Designing a minibinder against a helix-turn-helix transcriptional regulator

The site on this helix-turn-helix transcriptional regulator from Gammaproteobacteria poses a problem of mixed chemistry. Its helices present lysines, arginines and small polar groups around a phenylalanine, while the neighbouring strands and their connecting loop carry valines, prolines and a methionine. A binder has to fit both surfaces and compensate for the water it strips from any polar group it covers.

The target sequence is: MSDYNVYSRHCPARLFFDRLAERWVLLIIGLLRQQPTLRFNEIKREVDGISQKVLSQKLKLLERDGLVAREVYPSMPVRVEYRLTELGRSYADTIEQVSQWAQQHVETLLAAQLRFDETQAAEEQERARPPLRFLSPLNKPANPGNNKNGE

The starting binder, a helical protein of 92 residues, is: SPVTPDEYRDLLLRILASGDDAAIDVFPLIEEEIPYFSEEQLARQEAVIAKSGPASRPFREVAHKFMGEEQLDALRRDFFEKIAAAREAQAQ

A model of the two together, with the target as the first chain:
Amino acid sequence: MSDYNVYSRHCPARLFFDRLAERWVLLIIGLLRQQPTLRFNEIKREVDGISQKVLSQKLKLLERDGLVAREVYPSMPVRVEYRLTELGRSYADTIEQVSQWAQQHVETLLAAQLRFDETQAAEEQERARPPLRFLSPLNKPANPGNNKNGE
Amino acid sequence: SPVTPDEYRDLLLRILASGDDAAIDVFPLIEEEIPYFSEEQLARQEAVIAKSGPASRPFREVAHKFMGEEQLDALRRDFFEKIAAAREAQAQ
């Protein structure tokens, strides 16, 4: 049983939160979960938008953290393959549950964001409204239809 | 037989210049080895990744299968910075 407490600000486990929850890391780990091994160019191709520099940095970090193993086969051409370690697979299985939750709920999450934004806009508009006590009963609109773009 | 470290570095540079997709695969390995490249090896890498010239043509052609010109220019800047740092460290 671990004596570490993630709610302590000096807990060493916190060093890994931003690192392991980072979008590129999650995508790389997810790809490696699906395949026994991948080459650098295969990962670069599959993770759309990642630069060579960022991919190299993330793979090195994952190797340093013991989540990914790199295997070099010195032949012509040299083959370099990446795979998950046992610890890396444990992490990949954990984030797969989070990834599946996110995929299942994307539309719900986006709808909630939209409703929040609409509510914020309406509250700002209400705070800007002049007090109604200075107006006669509301006049009927002169044209209850809409303004047409039939200019 | 076992490959010496210097033979390994020469092999990486040969693959980088090969025009094969494996040229992309060796980027992380080359990044690790640059501090140990001889001046001849540093100059070879510069020629292979250059924006123009016959030595760079096979690399330019394969790299464009994986990235656009802006990303390739950024890759060049990153590697040239590492090469410059290696030269500076060797002058110390």

All structures and binding effects here are computed, and would need experiments to confirm them. Each trial mutates the reference, meaning the best binder so far, and is judged against it.

Trial 1 makes D25V in the binder's second helix. Asp25 forms a salt bridge with target Arg39 and hydrogen bonds to the backbone of Phe40 and Asn41, as well as to the Asn41 side chain. When introduced into this binder, the mutation is predicted to impair binding, and no reliable bound arrangement emerges. A valine side chain has neither charge nor hydrogen-bond acceptors, so it probably leaves these target groups without a partner.

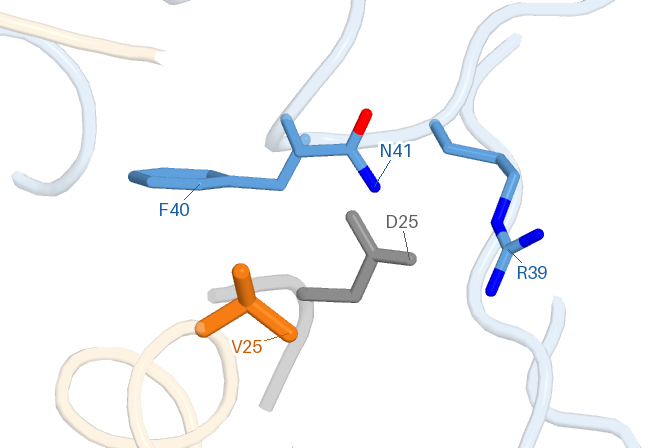
D25V is overlaid on the reference pose near target Arg39, Phe40 and Asn41, with the old side chain gray, the new one orange and target residues blue. The close-ups each come from a single predicted structure, whose polar contacts are dashed; the discussion ignores those that don't recur across predictions.

Trial 2 combines D21E, E32D and D78G. The original acids pair with target Arg45, Arg70 and Lys53, respectively. If the binder undergoes these mutations, its complex is expected to form less readily. The variant cannot be placed with confidence. Changing the reach of two carboxylates and deleting another may spoil the charge pairing, and glycine may also loosen the fifth helix, but these effects cannot be separated.

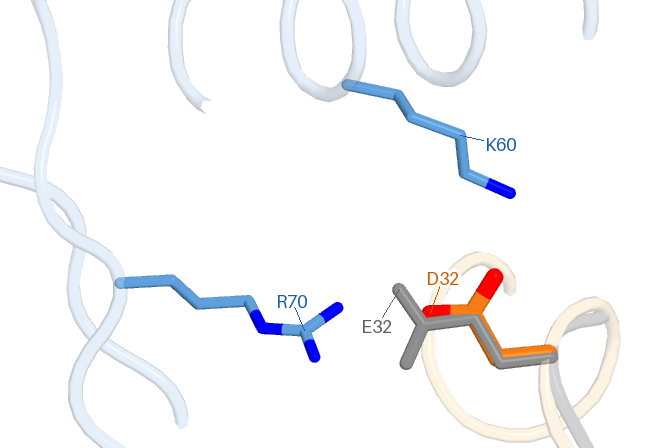
E32D is overlaid on the reference pose beside target Lys60 and Arg70.

Trial 3 introduces I15T, I49L and A74R. Binder Ile15, in the first helix, rests against target Met76 and Val78, while binder Ile49 and Ala74 have no lasting contact with the target. One would expect this variant to bind more weakly than the reference. Its docking is uncertain, so the contacts do not reveal which mutation is responsible.

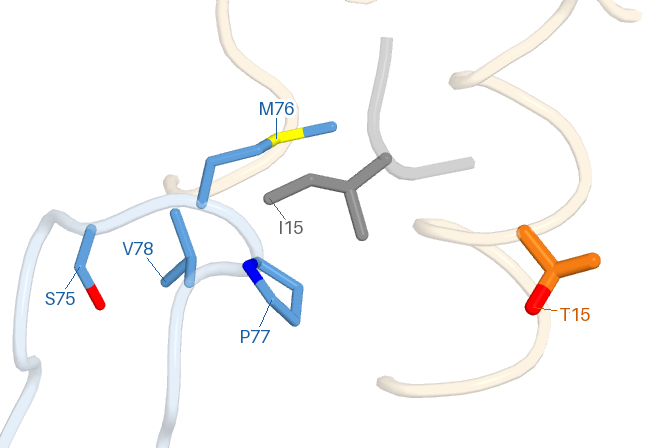
I15T is superimposed on the reference pose beside the target loop from Ser75 to Val78.

Trial 4 places A22L, F27E and L29K in the second helix. Ala22 meets target Pro77, Phe27 lies against target Phe40 and Gln52, and Leu29 covers target Val72 and Val80. Predicted affinity decreases relative to the reference, and the binder finds no dependable position. Putting charges where nonpolar side chains meet a largely nonpolar surface is a plausible cause, though the bulkier Leu22 could contribute.

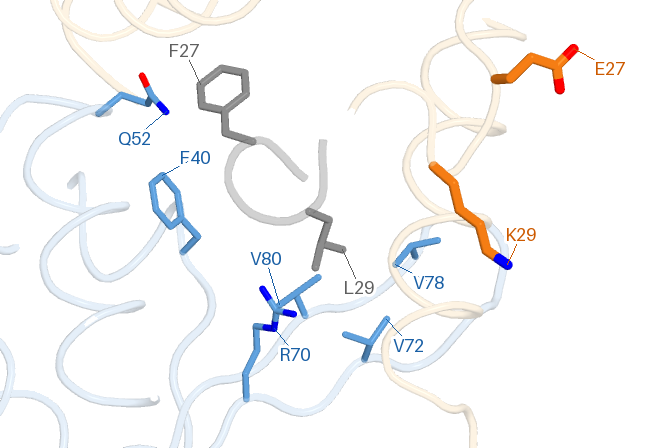
F27E and L29K are laid onto the reference pose near target Phe40, Gln52, Val72 and Val80.

Trial 5 tests P5R, P28D and F66Q. Binder Pro5 makes no steady contact, Pro28 sits against target Phe40, and Phe66, in the fourth helix, leans on target Asn41 and Arg45. Together the mutations have essentially no effect on predicted binding, and they are not kept. Asp28 hydrogen bonds to target Ser56 and touches Lys60, while Arg5 stays unengaged. Gln66 gives up the ring's packing but keeps a backbone hydrogen bond to target Lys44. New contacts may roughly offset those lost.

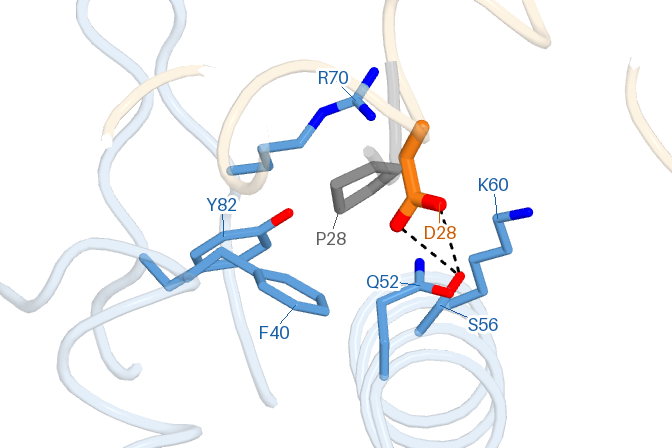
P28D is shown with target Phe40, Ser56 and Lys60.

Trial 6 makes D20P in the loop before the second helix, where the aspartate only grazes target Pro77. With this mutation, the complex is predicted to form less readily. No clear binding mode results, and so faint a contact hardly explains the loss. Proline may distort the approach to the helix, or the acid may be useful near this basic site.

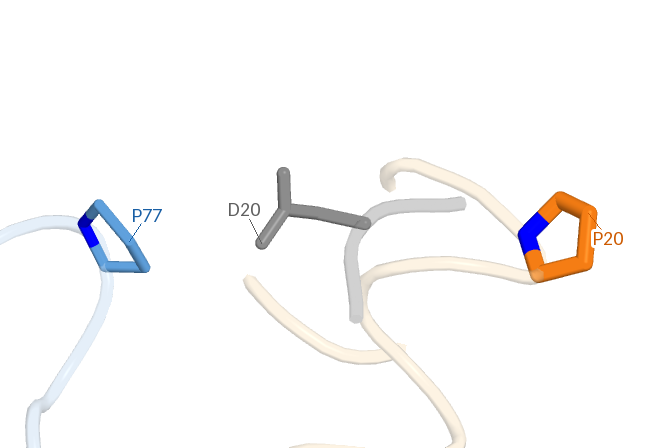
D20P is overlaid on the reference pose next to target Pro77.

Trial 7 combines I15T, I24W and F27L. Binder Ile15 contacts target Met76 and Val78, Ile24 contacts target Phe40 and Asn41, and Phe27 contacts target Phe40 and Gln52. One would expect the variant to bind far more tightly, and it becomes the reference. Thr15 settles against target Pro77 and hydrogen bonds to the backbone of Val78. Trp24 rests on target Asn41, and Leu27 just brushes target Gln52. The threonine hydroxyl may help fix the target loop in a way isoleucine cannot. However, I15T also appears in the losing trial 3, so the credit belongs to the combination.

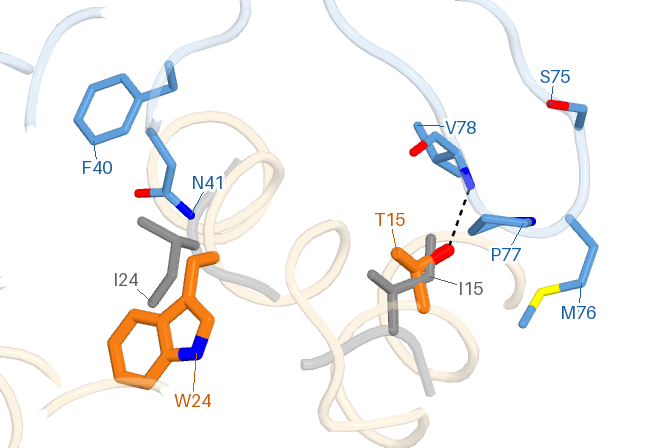
I15T and I24W are shown with target Phe40, Asn41, Pro77 and Val78.

Trial 8 brings D21P, V26L and E31G to the second helix. In the reference, Asp21 makes a backbone hydrogen bond to target Asn41, Val26 touches target Val78, and Glu31 pairs with target Lys60. Computed affinity about matches that of the reference, which stays. Pro21 and Gly31 hold no steady contacts, Leu26 reaches target Val80, and the binder shifts so that its amino terminus meets target Val72. The two acids appear dispensable here, perhaps because the shift compensates.

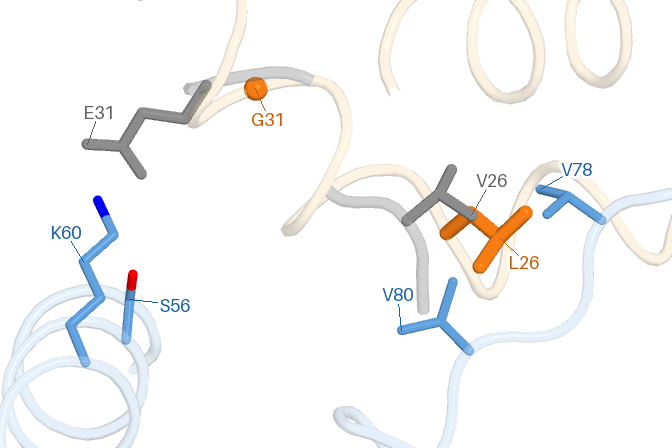
V26L and E31G appear with target Ser56, Lys60, Val78 and Val80.

Trial 9 tests D25T alone. Here binder Asp25 pairs with target Arg39 and hydrogen bonds to the backbone of Asn41. Introducing threonine severely impairs predicted binding and leaves the complex poorly defined. Since valine also loses here, polarity alone seems insufficient: a neutral hydroxyl on a branched side chain probably cannot serve the arginine and the backbone as a carboxylate does.

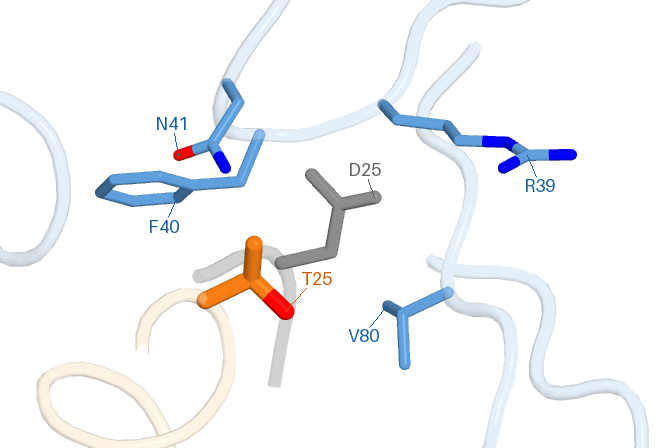
D25T is shown with target Arg39, Phe40, Asn41 and Val80.

Trial 10 makes V3L, L29R and D78L. Binder Val3 touches target Pro74, Leu29 lies across target Arg70, Val72 and Val80, and Asp78 forms a salt bridge with target Lys53. If the binder takes these mutations, the complex is expected to form much less readily. No trustworthy pose is found. Arg29 would bring positive charge to the target's valines and arginine, and Leu78 would remove an ion pair, so either could be costly.

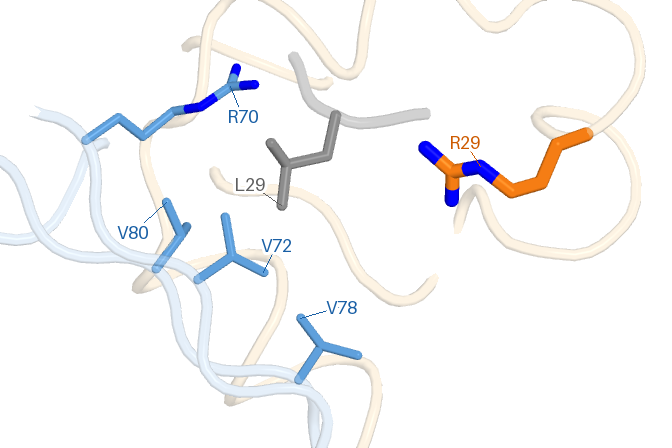
L29R is laid onto the reference pose among target Arg70, Val72, Val78 and Val80.

Trial 11 makes Q71E in the fifth helix, where the glutamine has only marginal contact with target Lys44. One would expect this variant to bind more tightly, and it becomes the reference. Glu71 forms a salt bridge with that lysine, lies against target Ser51 and hydrogen bonds to the backbone of Gln52. The two side chains are nearly the same size, so the gain likely comes from a charged group that suits both the lysine and the nearby backbone.

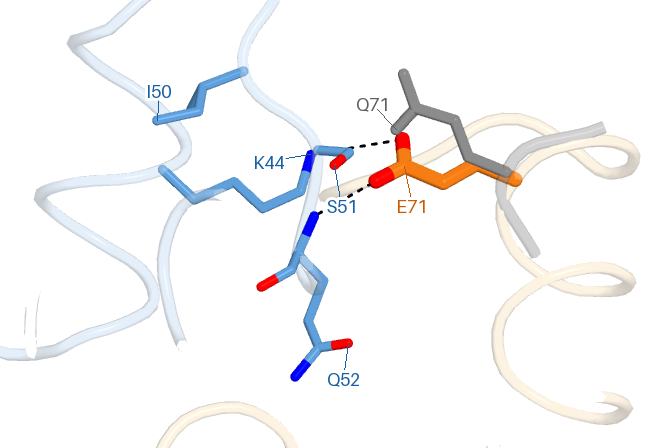
Q71E is shown with target Lys44, Ile50, Ser51 and Gln52.

Trial 12 combines R14E, W24I and Q45L. Binder Arg14 rests on target Met76, Trp24 now only skims target Phe40 and Asn41, and Gln45, in the binder's third helix, has no steady partner on the target. Modelled affinity increases, and all three mutations are carried forward. Glu14 keeps the methionine contact, the restored Ile24 fits against target Phe40 and Asn41, and Leu45 remains unengaged. A better fit from isoleucine and a more negative binder are both possible reasons. Evidently the improved binder does not depend on tryptophan at 24.

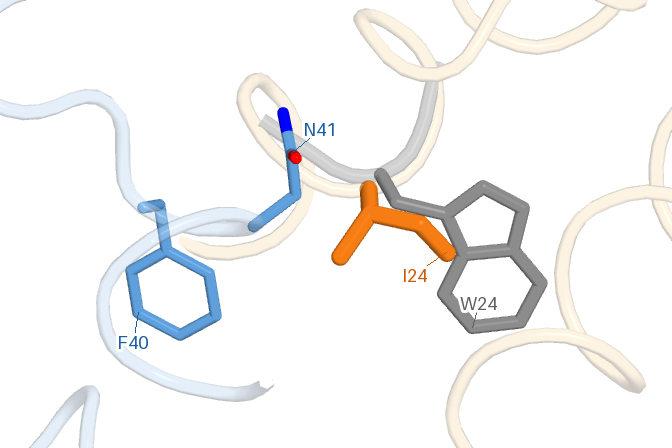
W24I is shown beside target Phe40 and Asn41.

Trial 13 introduces L11F, A22Y and L29F. Binder Leu11 contacts target Pro74 and Met76, Ala22 meets target Pro77, and Leu29 spans target Arg70, Val72 and Val80. In this binder, the mutations are predicted to impair binding greatly. Phe11 moves to target Ser75, Tyr22 adds target Arg39 and Arg79, and Phe29 keeps the leucine's partners. Elsewhere, binder Thr15 loses its packing against target Val78. The rings may be too bulky for the surrounding interface to close properly.

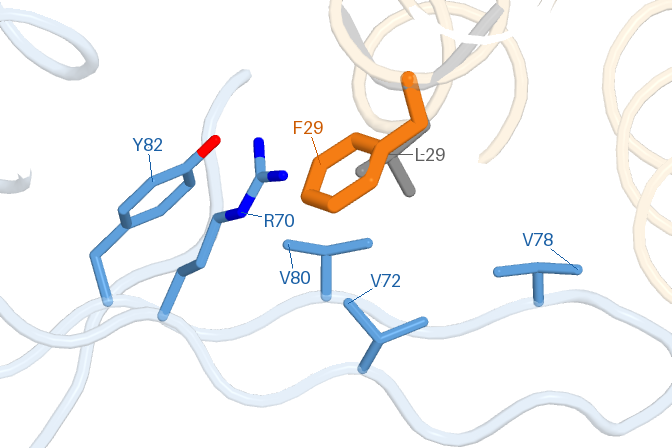
L29F appears with target Arg70, Val72, Val78, Val80 and Tyr82.

Trial 14 tests A22D, L29A and F66W. Binder Ala22 and Leu29 have the partners just described, and Phe66 lies against target Asn41, Lys44 and Arg45. With these changes, the complex is predicted to form less readily. Asp22 gains a salt bridge to target Arg39 and a hydrogen bond to Asn41, and Trp66 retains most of the old contacts. Ala29, however, scarcely reaches target Arg70 and leaves the valines, while binder Glu32 comes near the like charge of target Glu63. Lost packing and repulsion may outweigh the polar gains.

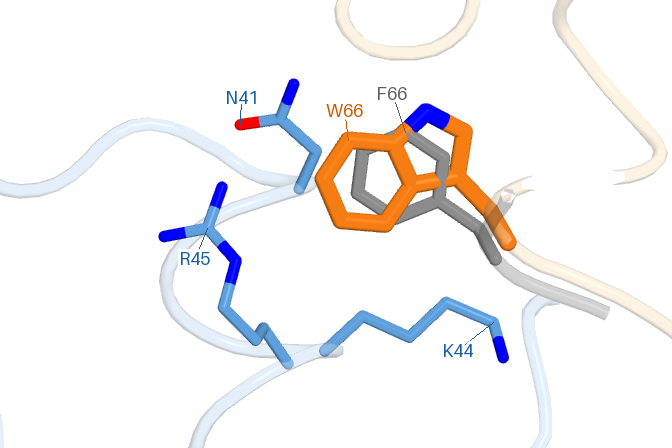
F66W is shown with target Asn41, Lys44 and Arg45.

Trial 15 makes L12V, D25V and M67W. Binder Leu12 touches target Val78, Asp25 engages target Arg39, Phe40 and Asn41, and Met67, in a loop, rests on target Lys44. One would expect the variant to bind far more weakly than the reference. Its placement is unresolved. Given trials 1 and 9, losing Asp25 is the likeliest cause, although the other mutations may add to it.

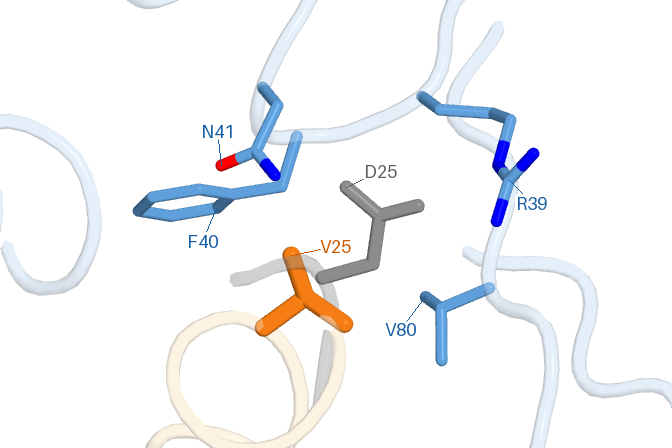
D25V appears with target Arg39, Phe40, Asn41 and Val80.

Trial 16 combines T15I, E32D and E71Q. Binder Thr15 holds target Pro77 and Val78, Glu32 pairs with target Lys60 and Arg70, and Glu71 engages target Lys44, Ser51 and Gln52. Predicted affinity falls sharply relative to the reference. Ile15 and Gln71 lose their hydrogen bonds to the target backbone, and Gln71 offers the lysine a hydrogen bond in place of a salt bridge. Asp32 keeps its ion pairs, so the two reversions are the likelier causes, with trial 11 independently supporting a role for position 71.

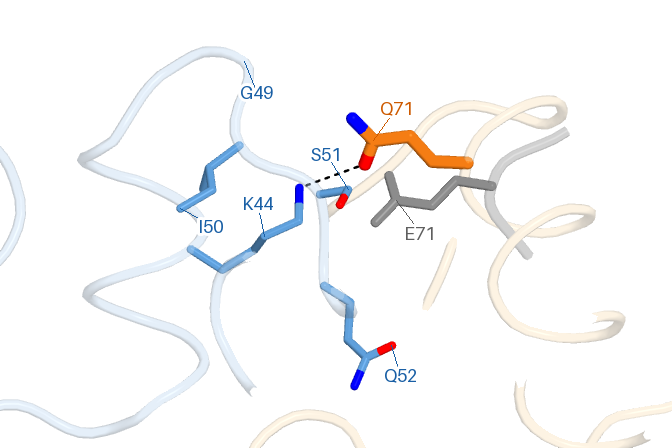
E71Q is shown with target Lys44, Ser51 and Gln52.

Trial 17 introduces L11W, L12M and L29F. Binder Leu11 lies on target Pro74 and Met76, Leu12 on target Val78, and Leu29 on target Arg70, Val72 and Val80. These mutations impair modelled binding. Trp11 loses target Met76, Met12 makes only glancing contacts, and Phe29 loses target Val80. The leucines probably fit this surface better than their replacements, though no single mutation can be blamed.

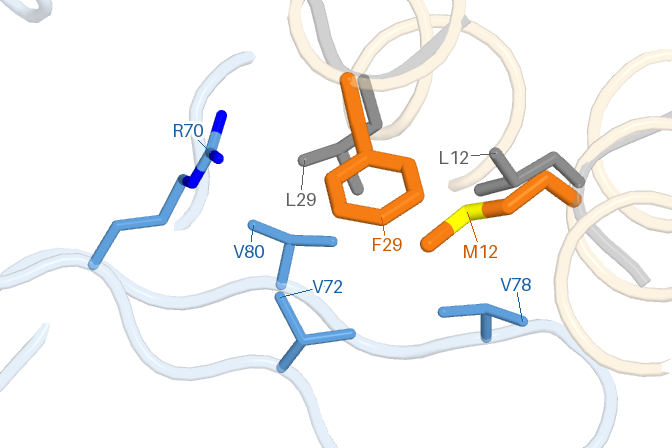
L29F and L12M are shown with target Arg70, Val72, Val78 and Val80.

The best design is the reference from trial 12, which is predicted to bind far better than the start and has a confidently modelled interface. It carries R14E, I15T, F27L, Q45L and Q71E.

Its sequence is: SPVTPDEYRDLLLETLASGDDAAIDVLPLIEEEIPYFSEEQLARLEAVIAKSGPASRPFREVAHKFMGEEELDALRRDFFEKIAAAREAQAQ

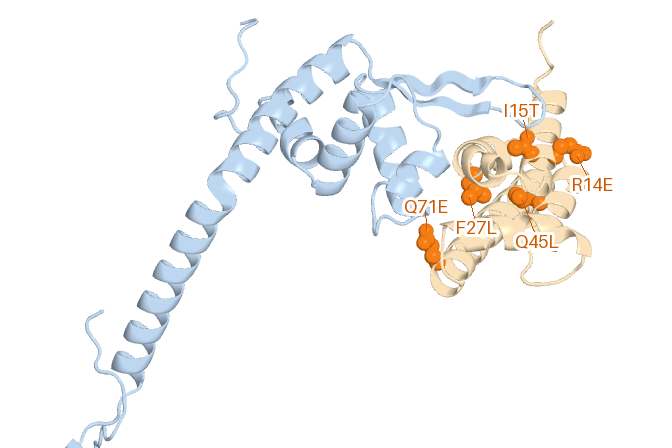
The whole final complex is shown with the target pale blue, the binder pale orange and the side chains that differ from the start as orange spheres.

The predictions favor a binder whose carboxylates meet a basic side chain and the target backbone together. The clearest cases, each tested alone, are Asp25 against target Arg39, Phe40 and Asn41, and Glu71 against target Lys44 and Gln52. Binder Glu32 and Asp78 supply further charge pairing, though their support comes only from combined mutations.

Along the target's strands and loop, the predictions favor moderate aliphatic side chains: binder Leu11, Leu12 and especially Leu29, with a small Ala22 and with Thr15 bonding to the loop backbone. Binder Ile24 and Leu27 fit beside target Phe40 and Gln52. These preferences also rest on grouped mutations, as does the apparent tolerance at binder positions 21, 26, 28, 31 and 66. The changes to avoid are replacing Asp25, neutralizing Glu71, putting proline at 20, adding aromatic bulk at 11, and exchanging Leu29 for a positively charged, aromatic or much smaller residue.